# Substitutions in a nanobody against a biotin ligase

The target is biotin--[biotin carboxyl-carrier protein] ligase from Corynebacterium.

Target sequence: MNFSPTPSRAPLDNERLQKELVDNGPFSQVVYKEVTGSTNADLLDLAGRGAPDWTIATVERQDRGRGRLGRPWRAPQGAQSIFSVLFRVSEAELDKIGTIPLACGLAMMDTLRELEVSGAGLKWPNDVLINGKKLCGILVEATGFDSQPAVVIGMGTNISLTVDELPVPHATSIALEGVEIDRTSFLITVLTHLRTRLEQWQGGDIAWLDDYRAVCTSIGQDVRVILPGDNELLGKAIGVDSGGHIRVQDATGHVHTLNAGEITHLRLQ

Starting nanobody, numbered sequentially along the chain: QLQLVESGGGLVQAGGSMRLSCAASRNSGVSVDGWHRQAPGKQRELVAKIMEGVILLADSVKGRFTISRDNTKNTVYLQMNSLKVEDTAVYYCAATGVFTSDVYWGQGTQVTVSS

Co-folded model of the target and the binder:
């Protein structure tokens, strides 16, 4: 029998988070709670109160997510990694914040690679999929446009949910993909990669976009774009430009760049 | 002709809630993506905008307002909670061209918060 109590359901080790992320790491503070409404909301509030860059909020359980519609289901306690990061940006960087979700998705791909999770890829812009099933929700919120701009990056990742515990049939978890990891180790790993990718984003070198393109499974896919006049554009997603916009080539060879995304993968498996 | 169809609005007591929605017609060429507001005697200001993967929130509404989008209906929603008298304004829906950066506006809907 290979069952042992999996550490992925143990409470987060806040002492270890403080030591590895703050004392011996690059983050300014970790705010740990048993429960909150939304870690993004908590950090938006702290940002308005002057919290330092690289503040992390993490919880055992979220009991009210913003934008959640009427669903009574909640993940079992200890089954998800839930955190937010405060990332302060300059006024000059506001023009490119639309690419932050791509960098966040890429950081999750770095994490999954380190954990040896196979079959992972990004659906443009930042849907993290493993064999077509969603692993992670990413919510990026920006505020402070008239004062001190700040970005709050929220990530919720399914760690140890079983098939019966999934909220929807097209979701998965790290455990369902054959990897066991405790949530404290996962959180340290993903935050470390997130810090690296956000620093690359902030440094202005667009080479990280080549790394994104390499793991973006939308590139090469046949896609549907919803167009005016009851028409649709069918084409192939052929790339992502330097502004993070997907490029779609139609049957005549003409390339369209989407400023506002309404695409569906036409999967021919 | 592009039309942004706004619904919701009206009178509400302070502390109350209200939900606005805005949809583009089927033949629109735009993605409905945001809300702005204009109080009497003030300039129009951003309230909330939803882009691919990023939500922008005005400082004055963070924690109280939530923007969401139904991609299949090309519809954006603004859930307004814990309303304050200073939220009284005309609320304008905004949309962005799918292949352009042009911004299009709705006619606006009045929200009045009474104490």
């Amino acid at each position: 029998m290979n069952f042992s109590p999996t550490p992925s359901r143990a409470p987060l080790d806040n002492e270890r988070l403080q030591k590895e992320l703050v004392d011996n790491g690059p983050f300014s503070q970790v705010v740990y709670k048993e429960v909150t409404g939304s870690t993004n909301a908590d950090l938006l509030d702290l940002a308005g109160r002057g919290a330092p860059d690289w503040t992390i909020a993490t919880v055992e359980r979220q009991d009210r997510g913003r934008g959640r519609l009427g669903r009574p289901w909640r993940a079992p306690q200890g089954a998800q990694s839930i955190f937010s990061v405060l990332f302060r940006v300059s006024e000059a960087e506001l023009d490119k914040i639309g690419t932050i979700p791509l960098a966040c998705g890429l950081a999750m791909m770095d994490t999954l690679r380190e954990l040896e999770v196979s079959g992972a890829g990004l659906k443009w812009p930042n849907d993290v999929l493993i064999n077509g099933k969603k692993l992670c929700g990413i919510l990026v919120e920006a505020t402070g446009f008239d004062s001190q701009p700040a970005v709050v990056i929220g990530m919720g990742t399914n760690i140890s949910l079983t098939v019966d515990e999934l909220p929807v049939p097209h979701a998965t978890s790290i455990a369902l993909e054959g990897v066991e990891i405790d949530r404290t180790s996962f959180l340290i790993t993903v935050l470390t990669h997130l810090r690296t990718r956000l620093e690359q984003w902030q440094g202005g070198d667009i080479a990280w976009l080549d790394d994104y393109r390499a793991v973006c499974t939308s590139i090469g896919q046949d896609v549907r774009v919803i167009l005016p006049g009851d028409n649709e554009l069918l084409g192939k997603a052929i790339g992502v430009d330097s502004g993070g916009h997907i490029r779609v080539q139609d049957a005549t060879g003409h390339v369209h760049t989407l400023n506002a995304g309404e695409i569906t993968h036409l999967r021919l498996q | 002709q592009l039309q942004l169809v706004e619904s919701g609005g009206g009178l509400v007591q302070a502390g109350g809630s209200m939900r606005l929605s805005c949809a583009a017609s089927r033949n629109s060429g735009v993605s409905v993506d945001g809300w702005h507001r204009q109080a009497p005697g003030k300039q129009r200001e951003l309230v909330a905008k939803i882009m691919e993967g990023v939500i922008l929130l005005a400082d004055s509404v963070k924690g109280r307002f939530t923007i969401s989008r139904d991609n299949t209906k090309n519809t954006v929603y603004l859930q307004m909670n814990s309303l304050k008298v200073e939220d009284t304004a005309v609320y304008y829906c905004a949309a962005t061209g799918v292949f352009t950066s042009d911004v299009y506006w709705g006619q606006g809907t009045q929200v009045t918060v009474s104490s």

Every structure, gain, loss and tie described here is computed rather than measured.

## Step 1: G29L and S31Y

In the binder's CDR1, Gly29 has no stable contact and Ser31 grazes target Ala260. The G29L/S31Y mutant is classed as neutral for predicted affinity and is not kept.

Leu29 rests against target Leu227, while Tyr31 hydrogen-bonds to the target backbone at Ile226 and Ala260. Binder Lys62 stops packing against target Leu44, which may offset these additions.

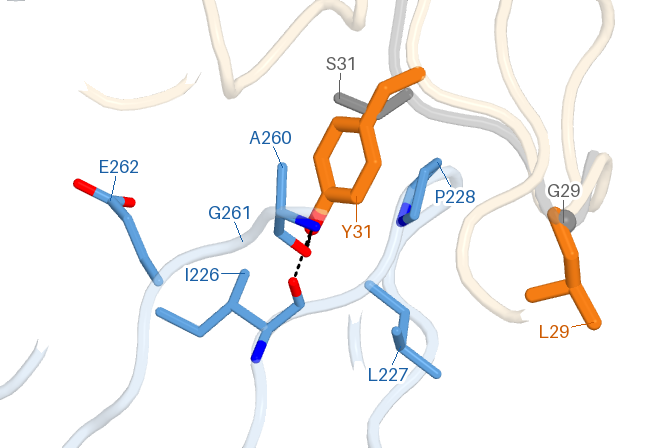
G29L and S31Y (old side chains gray, new orange) beside target Ile226, Leu227 and Ala260 (blue). Here and below, any dashes link polar atoms that lie close in one sampled model; a bond that most other predictions lack is treated as absent in the text.

## Step 2: G97L and T100G

In CDR3, Gly97 skims target Asn259, and Thr100 hydrogen-bonds to it through its backbone. Introduced into the starting design, G97L and T100G produce a large predicted loss in binding and are dropped.

The variant has no reliable placement. Added bulk at 97 or flexibility at 100 could disturb the loop.

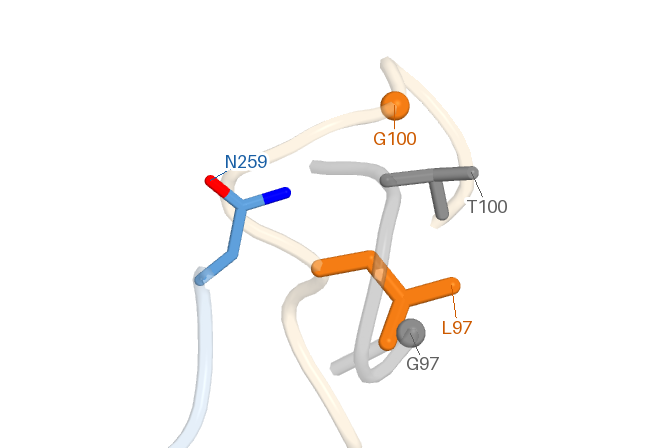
G97L and T100G, overlaid on the earlier design's pose, near target Asn259.

## Step 3: I55F and V98S

Ile55 in CDR2 lies against target Leu139 and Glu141 and pairs its backbone with Val140 and Ala142. Val98 in CDR3 pairs likewise with target Asn259. For I55F/V98S, computed binding shows a large loss relative to the starting design, which stays.

No dependable complex emerges. Phenylalanine may crowd the target strand, or serine may hold an extended backbone less well than valine.

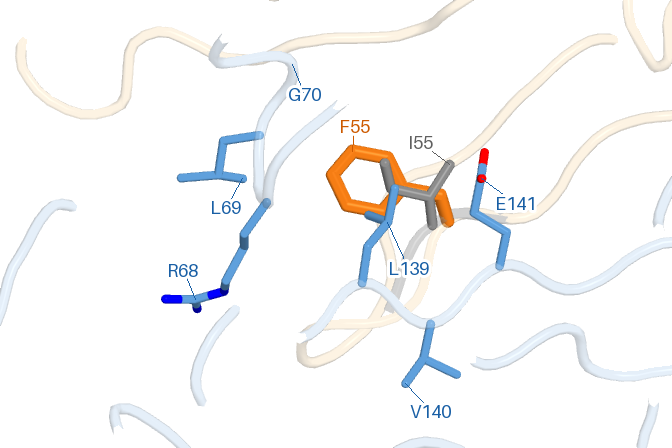
I55F beside target Arg68, Leu69, Leu139 and Glu141.

## Step 4: E52Q and T100S

Glu52 in CDR2 touches target Trp124 and hydrogen-bonds to the Gly261 backbone, while binder Thr100 bonds to target Asn259. The E52Q/T100S variant is predicted to be better able to bind and becomes the best design so far.

Gln52 settles against target Gly98 and His245 and hydrogen-bonds to the Gly243 backbone. Binder Met51 gains contact with target Ile97, while Ser100 has no steady partner. A neutral amide, able to donate hydrogen bonds, may suit this site better than a carboxylate, though neither substitution is tested alone.

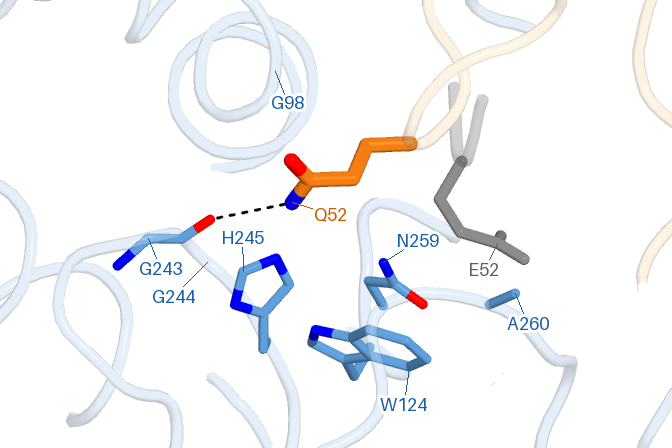
E52Q among target Gly98, Trp124, Gly243 and His245.

## Step 5: S31A and L57Y

Binder Ser31 brushes target Pro228 and Ala260. Leu57 in CDR2 touches target Glu141, and its backbone bonds to Ala142 and Thr143. With S31A and L57Y, predicted affinity stays about where it was, and neither is kept.

Ala31 remains peripheral. Tyr57 preserves the backbone bonds, which probably matter more here than the side chain.

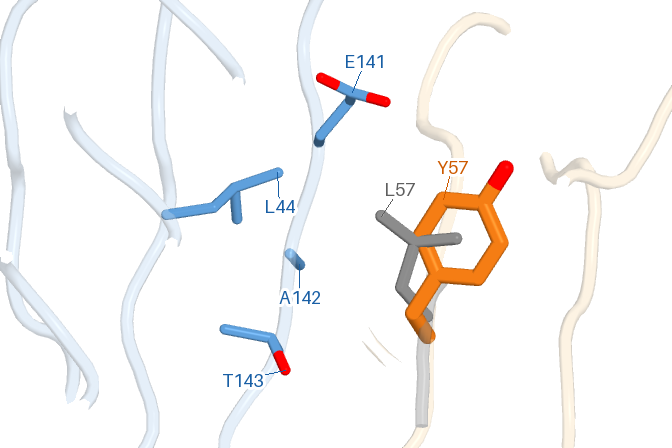
L57Y beside target Glu141, Ala142 and Thr143.

## Step 6: M51Q and F99Y

Met51 in CDR2 contacts target Ile97, and Phe99 in CDR3 contacts target Leu258. The M51Q/F99Y mutant is classed as enhancing predicted affinity and becomes the best design so far.

Tyr99 lies against both His256 and Leu258 of the target. Gln51 only grazes target Asp95 and Gly98, while binder Leu56 takes over the Ile97 contact. Broader aromatic packing or this CDR2 rearrangement could explain the gain.

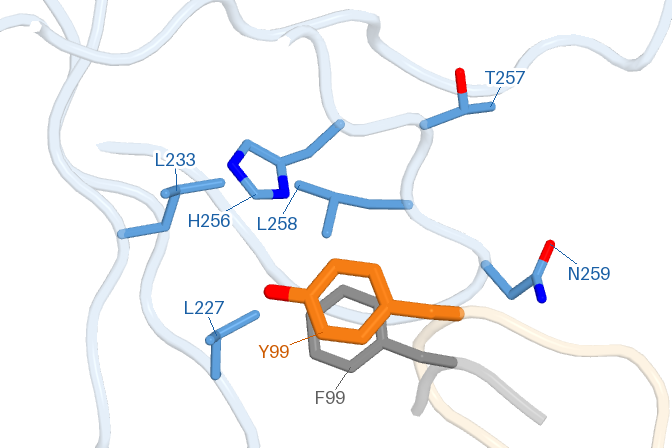
F99Y beside target His256 and Leu258.

## Step 7: Q52H and S100Y

Binder Gln52 now hydrogen-bonds to target His245 as well as Gly243, and the backbone of binder Ser100 bonds to target Asn259. Introduced into the best design so far, Q52H and S100Y produce a large loss in modelled binding and are discarded.

His52 still touches target His245 but trades glutamine's hydrogen bonds for bonding to the Asn259 backbone. Tyr100 retains its backbone bond. The rigid imidazole may miss the amide's partners, although bulk at 100 could also contribute.

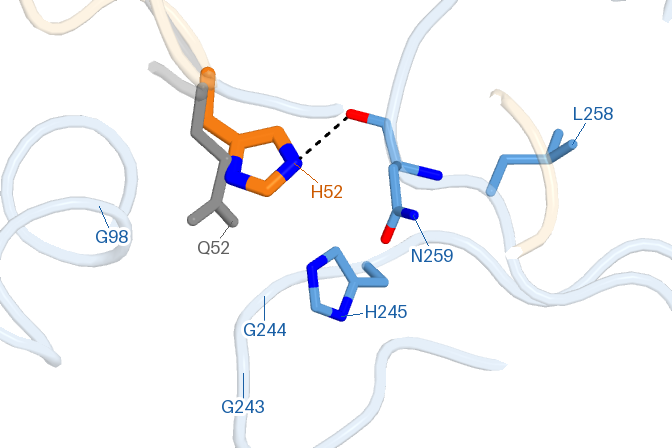
Q52H among target Gly243, His245 and Asn259.

## Step 8: R26H and I55G

Arg26 in CDR1 skims target Gly229, Asp230 and Asn231. Binder Ile55 pairs with the target strand and touches its Glu141. For R26H/I55G, computed binding shows a loss relative to the best design so far, which stands.

The binder shifts, and His26 has no stable contact. Gly55 keeps the backbone pairing without the side-chain packing, and binder Leu46 and Leu56 let go of target Phe145 and Ile97, respectively. Glycine plausibly loosens the paired strand.

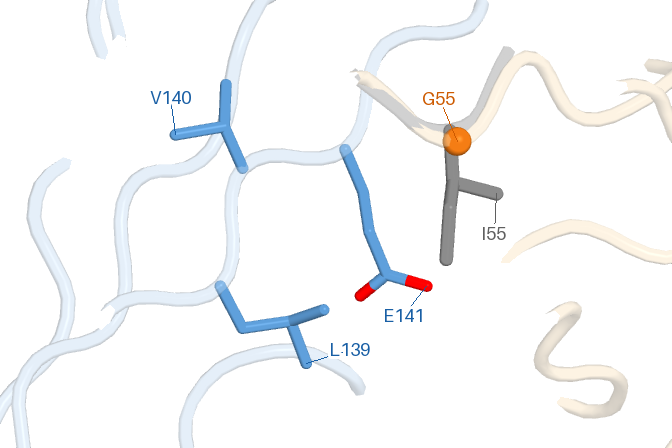
I55G opposite target Leu139, Val140 and Glu141.

## Step 9: Q52E and Y99F

Binder Gln52 bonds to target Gly243 and His245, while binder Tyr99 covers target His256 and Leu258. Reverting both with Q52E and Y99F is expected to leave the nanobody far less able to bind, so neither is kept.

The complex cannot be placed with confidence. Losing the amide may matter, but the starting design docks with both residues, so the contacts leave this partly unexplained.

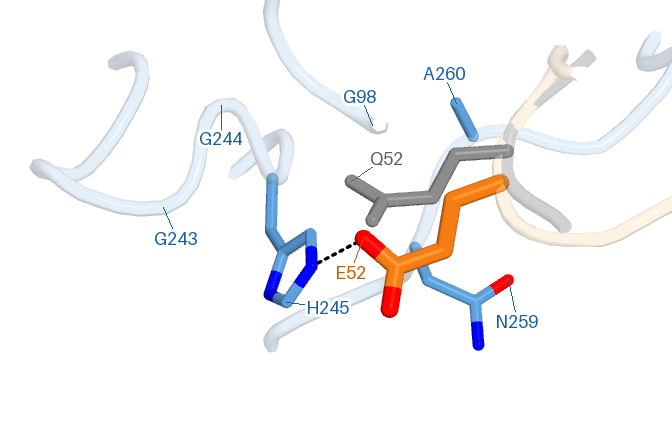
Q52E near target Gly98, Gly243 and His245.

## Step 10: R26Y and Q52Y

Binder Arg26 lightly touches target Gly229 to Asn231, and binder Gln52 bonds to target Gly243 and His245. With R26Y and Q52Y, predicted affinity falls sharply, and the pair is dropped.

Tyr26 finds no steady partner. Tyr52 presses against target Gly98, His245 and Asn259 without hydrogen bonding, which suggests that packing cannot replace glutamine's polar contacts.

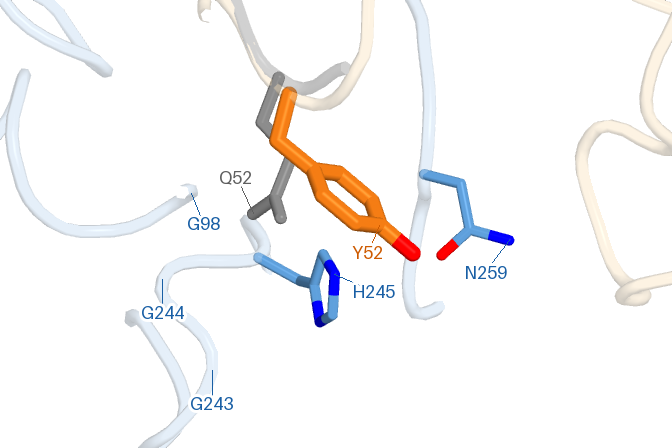
Q52Y among target Gly98, His245 and Asn259.

## Step 11: Q52T and V54K

In CDR2, Gln52 bonds to target Gly243 and His245, and Val54 nestles among target Ile97, Pro101 and Val140. The Q52T/V54K mutant is classed as strongly reducing predicted affinity and is set aside.

No trustworthy pose results. Lysine would bring charge into a hydrophobic patch, and threonine is probably too short to reach glutamine's partners.

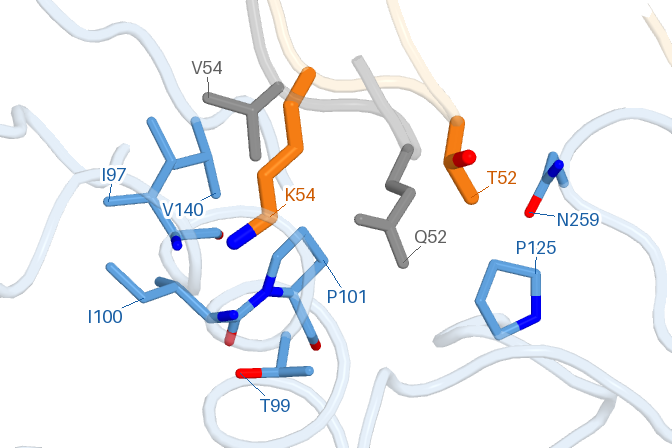
Q52T and V54K, overlaid on the earlier design's pose, near target Ile97, Pro101 and Val140.

## Step 12: S31N and L57Y

Binder Ser31 grazes target Pro228 and Ala260, and the backbone of binder Leu57 bonds to target Ala142 and Thr143. Introduced into the best design so far, S31N and L57Y produce essentially no change in predicted binding and are not retained.

Asn31 packs more closely against the same neighbours, and Tyr57 keeps the backbone bonds, while binder Lys62 loses its hydrogen bond to target Leu44. Both substituted positions again appear tolerant.

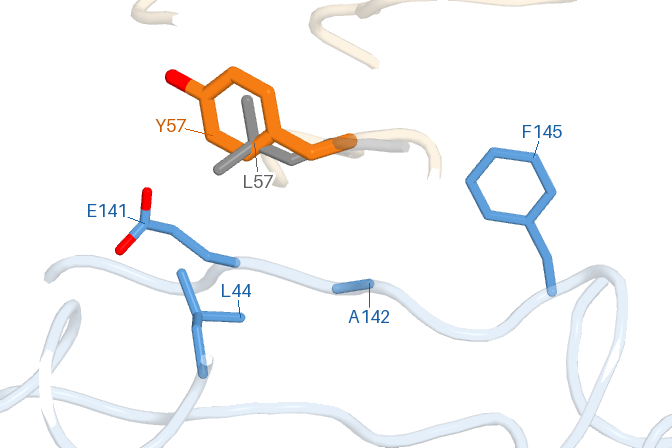
L57Y near target Leu44, Glu141, Ala142 and Phe145.

## Step 13: R26S and V54M

Binder Arg26 brushes target Gly229 to Asn231, and binder Val54 sits against target Ile97, Pro101 and Val140. For R26S/V54M, modelled binding shows a loss relative to the best design so far, which stays.

Ser26 makes no lasting contact. Met54 keeps valine's partners, but binder Gln52 loses target Gly98 and Gly243 and meets Trp124, while binder Leu56 leaves target Ile97. The longer methionine may displace its neighbours.

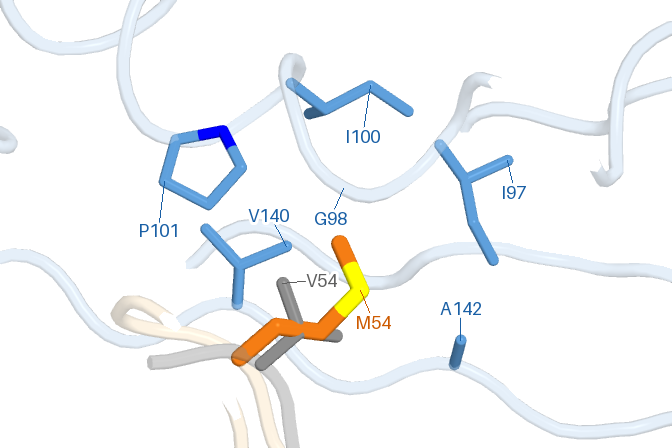
V54M against target Ile97, Pro101 and Val140.

## Step 14: Q52G and I55Y

Binder Gln52 bonds to target Gly243 and His245, and binder Ile55 lies along target Val140 to Ala142. The Q52G/I55Y variant is predicted to be far less able to bind and is discarded.

Tyr55 reaches target Arg68, Leu69 and Leu139, but Gly52 makes only glancing contact, and binder Val98 and Ser100 lose backbone hydrogen bonds with target Asn259. These losses probably outweigh the added packing.

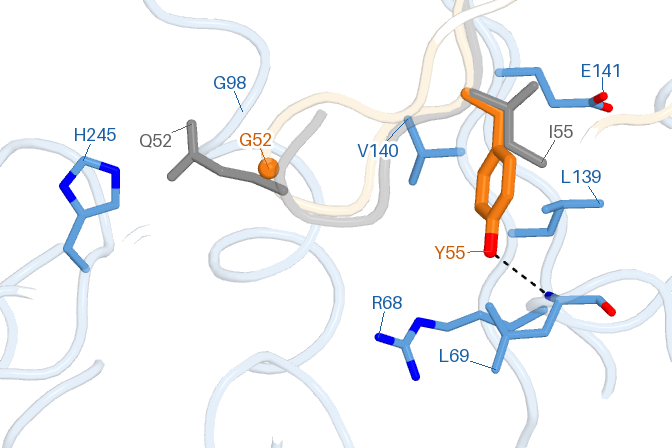
Q52G and I55Y with target Arg68, Leu69, Gly98, Leu139 and His245.

## The resulting design

The best design overall comes from step 6 and carries M51Q, E52Q, F99Y and T100S. It is predicted to bind far better than the start, with moderate confidence in its interface.

Final sequence: QLQLVESGGGLVQAGGSMRLSCAASRNSGVSVDGWHRQAPGKQRELVAKIQQGVILLADSVKGRFTISRDNTKNTVYLQMNSLKVEDTAVYYCAATGVYSSDVYWGQGTQVTVSS

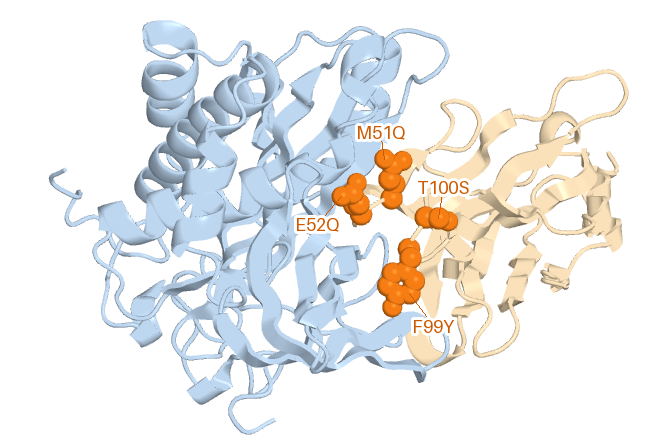
The final complex, with the target pale blue, the binder pale orange and side chains that differ from the start as orange spheres.

## What the predictions favor

Because substitutions come in pairs, preferences at single positions are inferences. The predictions favor a CDR2 whose backbone at 55 and 57 pairs with target Val140 and Ala142, with isoleucine at 55 and a compact hydrophobic valine at 54. Binder Leu56 covers target Ile97 and Phe145, and framework Asp59 bonds to target Thr143 and Ser147. At binder position 52, they favor glutamine's neutral amide reaching target Gly243 and His245. In CDR3, they favor backbone bonds from 97, 98 and 100 to target Asn259, with an aromatic tyrosine at 99 against target His256 and Leu258.

The poorer variants argue against replacing binder Gln52, adding length or charge at 54, putting glycine or an aromatic ring at 55, and greatly changing size or flexibility at 97, 98 or 100. Binder positions 31 and 57 tolerate the residues tried, and extra CDR1 contacts bring no clear predicted gain.